# Shaping a minibinder against an archaeal PemK/MazF toxin

The starting design is a 63-residue minibinder that rests its first two helices against an archaeal PemK/MazF family toxin from a type II toxin-antitoxin system. All structures and binding outcomes here are computed predictions, and none comes from an experiment.

Target sequence: MERSIDYEKGDVVIFQFPFSEGEKSKKRPSLVVAKLKGNSVILCQITGQPRPDLNILELKRKEFQSGGISRDSYIRPSVLFTINKSRINYKAGKLKQEKIKEVEKELVKIFTK

Starting binder sequence: MTDQEFIDLIDLLRKLGASPKQVLRALIKSGRVADGRSKKEAEKRIKRFAKRNPKVMEELFRQ

The two are predicted to dock like this:
């Protein structure tokens, strides 16, 4: 049974990480920041390792409205990317509305000064 | 990334107010993060996209 194909802004999804030689390959969470027409979504990177540069945001498990992730992590709003929905393994959860708004404000700040 | 995926990301970034340099930087990062490509490989894909989509690139750099 396939997972929901209707991903929405604020969903946290697990997708198949790219196959790079010499790298530990694991499925990674990412935040949906825009739904596109067709079969693609725009994602924002989530990482378990803090990156001291850029405008990172903490992502605590309590900030999920539903579902969750295994440990507290970080959102990197400066790192946006697009993938085909077929690469999404499943939806891990959805963030609370206030956290979604926080991410949106940071995205605007990054790209408008 | 397909041509449409490049276009969609460009469109989002432009709506957010990104400069052309910020857009190009984000496209490079997208190829590196989503596809595991080196910076050089990501740049090559952007150049191919630009050749196939000159009007998109023209509009991007007119800002």
């Amino acid at each position: 049974m396939e997972r929901s194909i209707d991903y929405e802004k604020g969903d946290v999804v697990i997708f198949q990480f790219p196959f790079s030689e010499g790298e530990k390959s694991k499925k990674r969470p990412s935040l949906v920041v825009a739904k596109l027409k067709g079969n693609s979504v725009i994602l924002c990177q989530i990482t378990g390792q803090p990156r001291p540069d850029l405008n990172i945001l903490e992502l605590k498990r309590k900030e999920f409205q539903s579902g969750g992730i295994s440990r507290d992590s970080y959102i990197r709003p400066s790192v946006l990317f697009t993938i085909n929905k077929s690469r999404i393994n499943y939806k891990a959860g959805k963030l609370k509305q206030e956290k979604i708004k926080e991410v949106e404000k940071e995205l605007v700040k990054i790209f408008t000064k | 990334m397909t041509d449409q995926e490049f276009i969609d990301l460009i469109d989002l970034l432009r709506k957010l107010g990104a400069s052309p340099k910020q857009v190009l930087r984000a496209l490079i990062k997208s190829g590196r993060v989503a596809d595991g490509r080196s910076k050089k490989e990501a740049e090559k894909r952007i150049k191919r996209f630009a050749k196939r989509n000159p009007k998109v690139m023209e509009e991007l750099f007119r800002q």

On binder helix 1, E5, D8, L9 and L12 lie across the target's strands, while L13 and L16 reach target F111, on a helix. Binder A18 and Q22 gather around the same ring. Along helix 2, binder K29 meets target V79, binder S30, V33 and A34 cover target F81, and binder D35 forms a salt bridge with target R87.

Each variant is made from, and compared with, the best design so far, called the working design.

## The polar contacts around target T82

What does S30→T do in binder helix 2? It is predicted to weaken binding. Serine sits against target F81 and hydrogen-bonds to the backbone of target T82. Threonine keeps the hydroxyl but adds a methyl group, which may crowd this close approach. The variant cannot be placed reliably on the target, so its contacts are unknown.

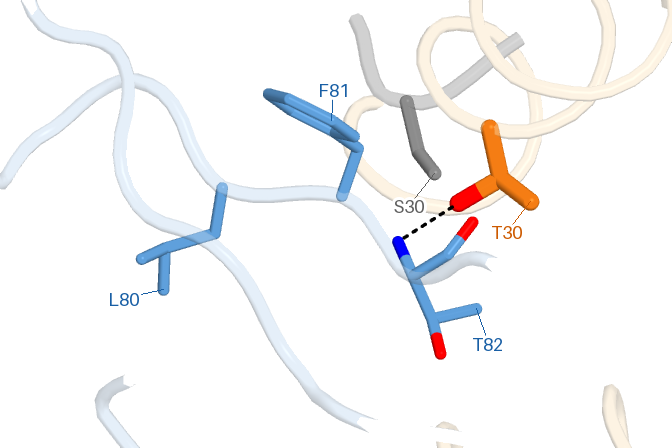
Binder S30→T is shown by target L80, F81 and T82, with the old side chain gray, the new one orange and the target's residues blue. In every panel, a dashed line is a polar contact in that particular model; the description keeps to bonds found in a majority of the models.

How does E5→D fare in helix 1? This variant is a poorer predicted binder. Glutamate hydrogen-bonds to target S40 and lies against both it and target T82. Aspartate has the same charge but is one carbon shorter and may fall short of them, though there is no dependable model of the complex to check this.

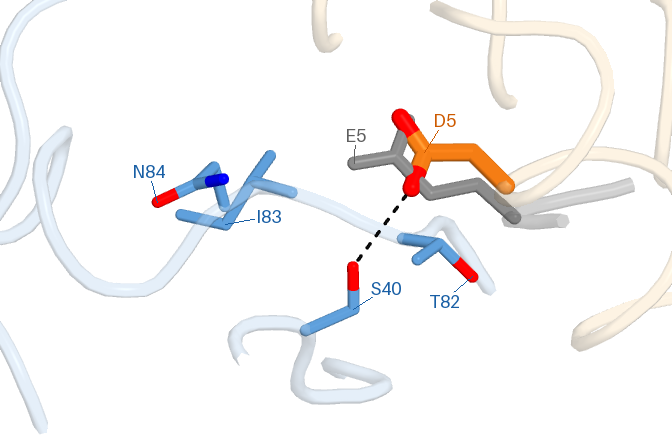
Binder E5→D is shown with target S40, T82, I83 and N84.

## The hydrophobic face of helix 1

What follows from L12→W? The change is expected to enhance affinity, and it enters the working design. Leucine touches target I42, whereas tryptophan spreads over target V33 and A34 as well. Its broad ring probably buries more of this nonpolar strand surface. Elsewhere, binder A18 gains a backbone hydrogen bond with target F111 and binder K29 bonds to target S78, while the salt bridge to target R87 is lost.

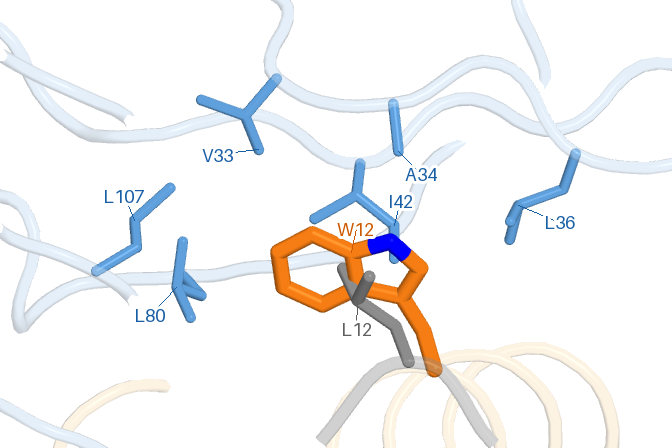
Binder L12→W is shown with target V33, A34, L36, I42, L80 and L107.

And L13→P, one position along? It is predicted to bind far worse. Leucine leans on target F111, and the proline variant has no trustworthy bound arrangement. Proline lacks the backbone NH that a helix uses for hydrogen bonding, so it likely distorts helix 1 as well as removing the leucine contact.

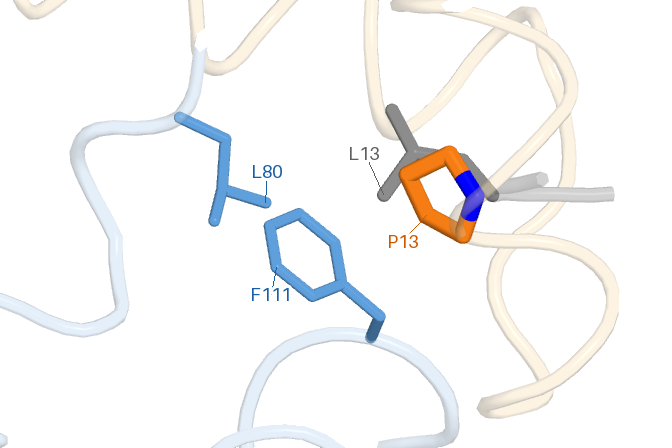
Binder L13→P is shown near target L80 and F111, with the variant laid onto the earlier design's pose.

## The binder loop and the target strand around L80

What happens with A18→V + S30→Y? Predicted binding is about the same, and neither change is kept. In the binder loop, valine touches target T112 in place of alanine's packing and backbone bond with target F111. Tyrosine gives up serine's hydrogen bond, which in this working design goes to the backbone of target L80. It instead reaches target I42, L80 and F111 and bonds to target T82. The binder also shifts on the target, and the effects of the two changes cannot be separated.

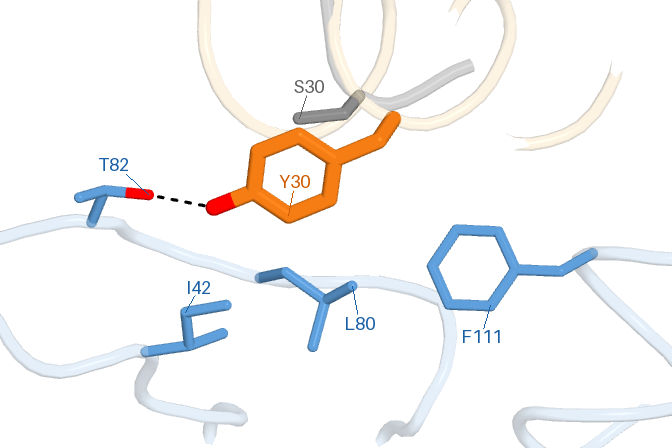
Binder S30→Y is shown with target I42, L80, T82 and F111, with the old binder laid onto the new pose.

Where does A18→W + K29→S lead? The pair is computed to be strongly unfavorable. Tryptophan reaches target L80, I110 and F111, but the loop's backbone bond disappears, and binder L13, L16 and Q22 all lose their packing against target F111. Serine only grazes target V79, which lysine covers. The large ring may displace its neighbors, although this variant alone cannot assign the blame.

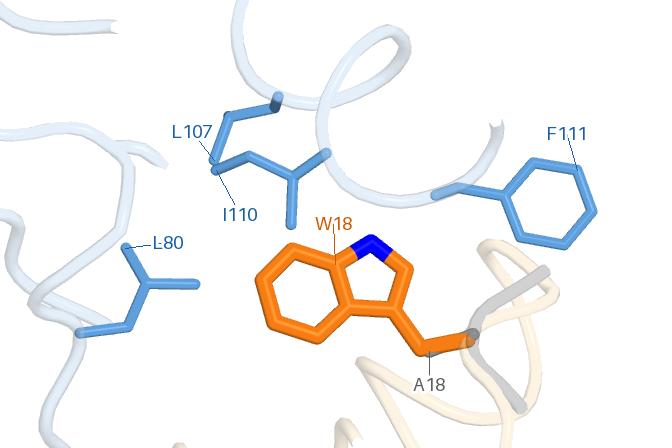
Binder A18→W is shown with target L80, L107, I110 and F111.

What about K29→I? Expected affinity is essentially unchanged, so lysine stays. Isoleucine keeps the contact with target V79, drops the hydrogen bond to target S78 and removes a positive charge from beside target R76. The lost bond and the relieved repulsion may cancel, or both may matter little.

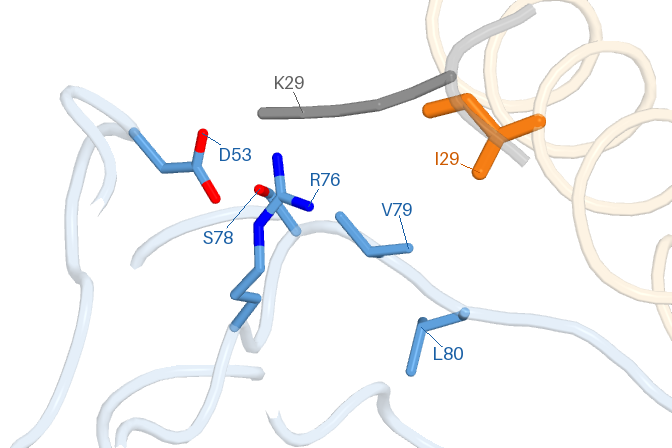
Binder K29→I is shown with target D53, R76, S78, V79 and L80.

How does K29→S behave by itself? It is expected to reduce affinity. Serine also removes the charge, but it hardly reaches target S78, V79 or L80. The comparison with isoleucine suggests that this position needs enough hydrocarbon to cover target V79. The loss is smaller than with A18→W + K29→S, implying that the tryptophan adds harm in that pair.

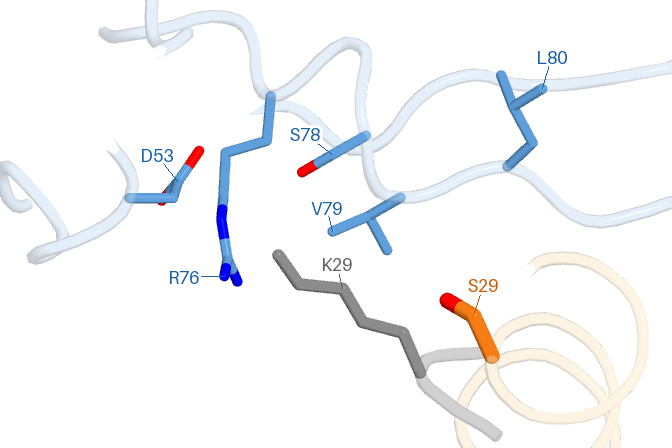
Binder K29→S is shown with target D53, R76, S78, V79 and L80.

What is the effect of S30→I? The result is a much poorer predicted binder. Isoleucine touches target L80 but has no hydroxyl to bond to its backbone, and the binder's hydrogen bonds to target F19, S78 and I110 also vanish. Like threonine, isoleucine branches at its first side-chain carbon, a shape that may fit badly so near the strand.

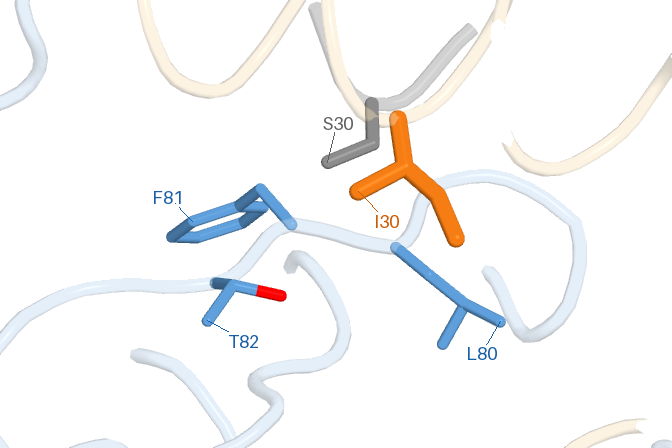
Binder S30→I is shown with target L80, F81 and T82, with the old binder laid onto the new pose.

## Along helix 1

How does the interface respond to E5→F? The change is computed to be unfavorable. In this working design, binder E5 rests on target T82 and makes a backbone hydrogen bond to it. Phenylalanine lies against target S40, I83 and N84 instead. Together with the aspartate result, this suggests that the largely polar patch suits a long, flexible, polar side chain.

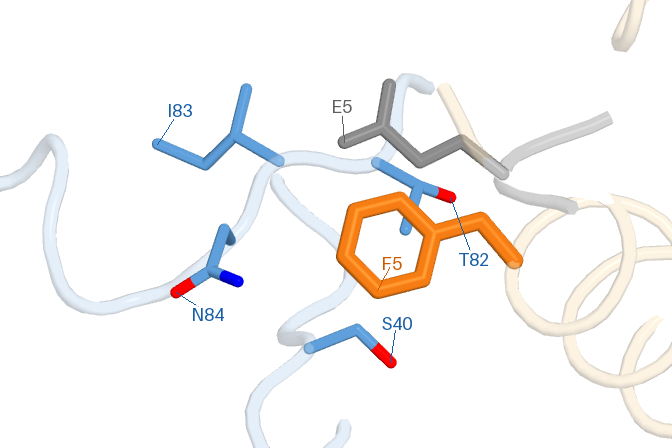
Binder E5→F is shown with target S40, T82, I83 and N84.

What comes of L9→M + L16→I? Together they are predicted to strengthen binding, and both are carried forward. Methionine keeps target L80 but leaves target I42, while isoleucine keeps target F111 but leaves target L107. These thinner contacts do not explain the gain. The binder may settle differently, since its E5, S30 and A34 regain hydrogen bonds to target S40, T82 and R87, respectively, although bonds to target S78 and F111 are lost. Neither change can be credited alone.

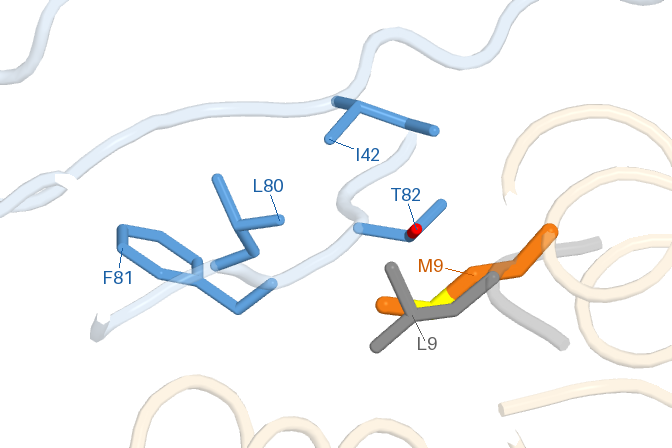
Binder L9→M is shown with target I42, L80, F81 and T82.

## Helix 2 and the loop beyond it

What does I7→K + S30→T do to this working design? The variant is predicted to bind worse. Binder position 7, in helix 1, has no lasting target contact with either side chain. Threonine keeps serine's contact with target F81 and its bond to the target T82 backbone, and adds packing against that residue, but binder L13 loses target F111. The earlier S30→T result makes threonine the likelier cause, without clearing the lysine.

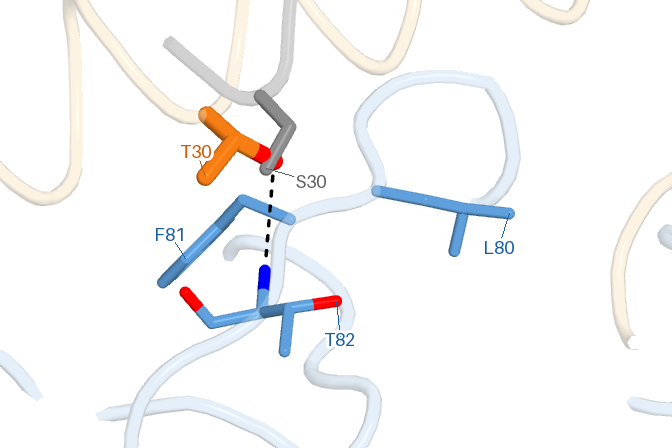
Binder S30→T is shown with target L80, F81 and T82.

How does G36→V play out in the loop after helix 2? It is expected to reduce affinity sharply. Glycine makes no persistent contact here and valine merely brushes target F19, so the contacts offer little explanation. Glycine can adopt backbone angles that strain valine, and the loop may depend on that freedom.

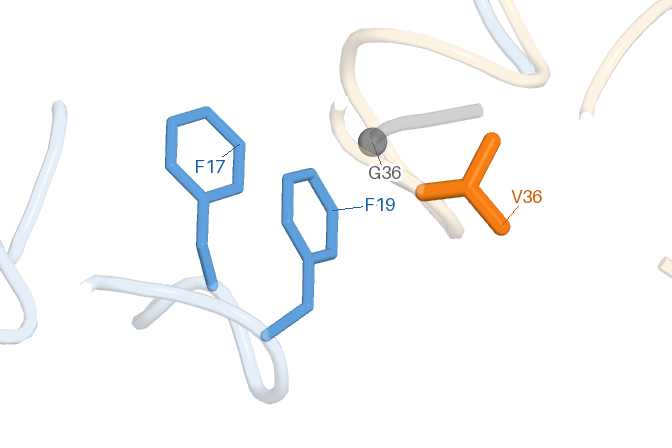
Binder G36→V is shown with target F17 and F19.

And K29→R + Q63→E? The pair is computed to be roughly neutral and is not kept. Arginine covers target V79 as lysine does and adds a hydrogen bond to the backbone of target S78. Binder position 63 has no steady contact before or after. This fits the idea that covering target V79 matters more than the polar tip of the side chain.

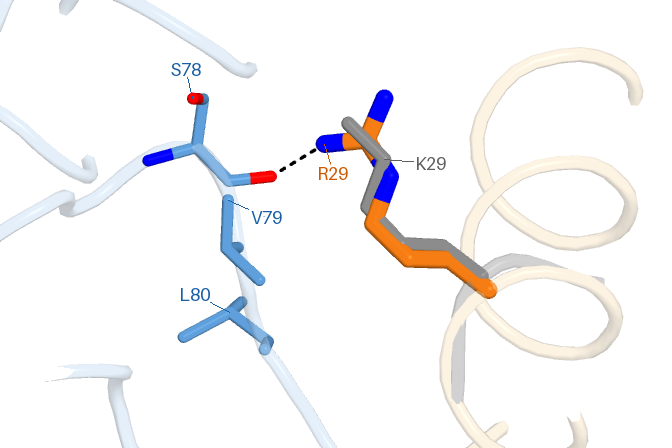
Binder K29→R is shown with target S78, V79 and L80.

What happens with Q22→R, near the start of helix 2? This variant is a better predicted binder and becomes the working design. Glutamine lies against target F111 and hydrogen-bonds to the backbone of target I110. Arginine preserves these contacts and also reaches target K113, resting on it and bonding to its backbone. Binder S19 gains a backbone bond with target F111, although binder I16 loses touch with that ring. The end of a helix exposes carbonyl oxygens, which plausibly suit a long, positively charged hydrogen-bond donor.

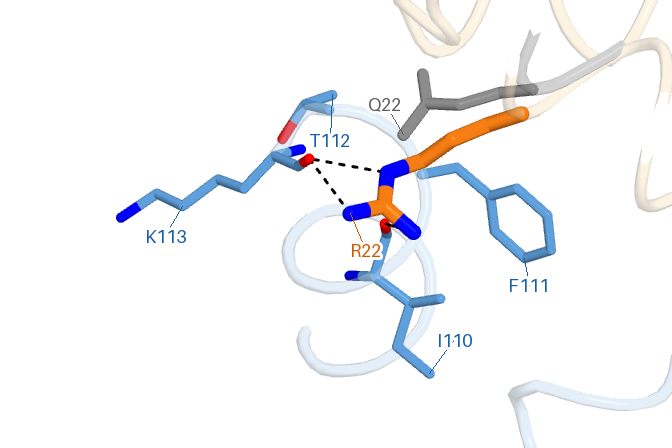
Binder Q22→R is shown with target I110, F111, T112 and K113.

What does A34→S do toward the other end of that binder helix? It is predicted to weaken binding. Both alanine and serine sit against target F81 and bond through their backbone to target R87, so the contacts leave the loss unexplained. One possibility is the cost of placing a hydroxyl against a nonpolar ring, and another is serine's weaker preference for helices.

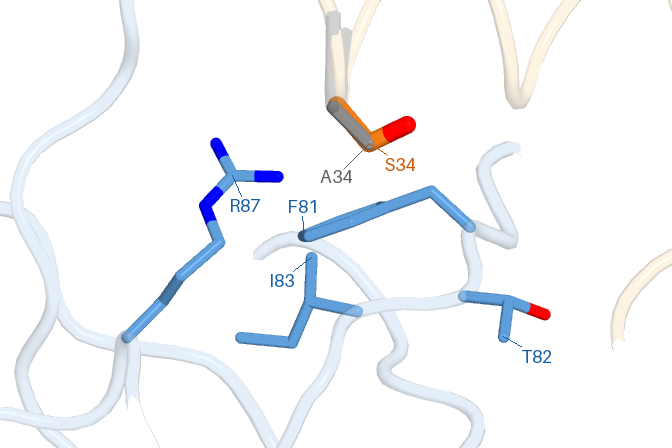
Binder A34→S is shown with target F81, T82, I83 and R87.

## The whole interface

The best design overall carries L9→M + L12→W + L16→I + Q22→R. It is predicted to bind far better than the starting design, and its interface is modelled with confidence.

Final binder sequence: MTDQEFIDMIDWLRKIGASPKRVLRALIKSGRVADGRSKKEAEKRIKRFAKRNPKVMEELFRQ

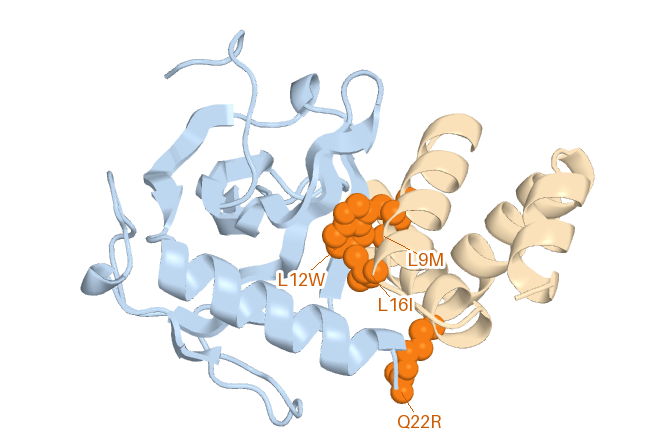
The final complex is shown with the target pale blue, the binder pale orange and the side chains that differ from the start as orange spheres.

The predictions favor a nonpolar core with hydrogen bonds around it. On binder helix 1, that means a broad aromatic residue at position 12 over target V33, A34, L36 and I42, leucine at 13 against target F111, and glutamate at 5 reaching target S40 and T82. Binder M9 and I16 are supported only as a pair.

On helix 2, they favor arginine at 22 to bond with the backbone at the end of the target helix, and a side chain at 29 large enough to cover target V79, charged or not. Small residues suit the approach to target F81, with serine at binder position 30 bonding to the strand backbone and alanine at 34. Binder V33 on target F17 and F81, and binder D35 paired with target R87, also belong to the final interface, though neither is varied.

The predictions argue against proline at binder position 13, aspartate or phenylalanine at 5, serine at 29 or 34, threonine or isoleucine at 30, valine in place of G36, and probably tryptophan at 18. Extra contacts do not by themselves raise predicted affinity, so each change should be judged by what the whole interface keeps and loses.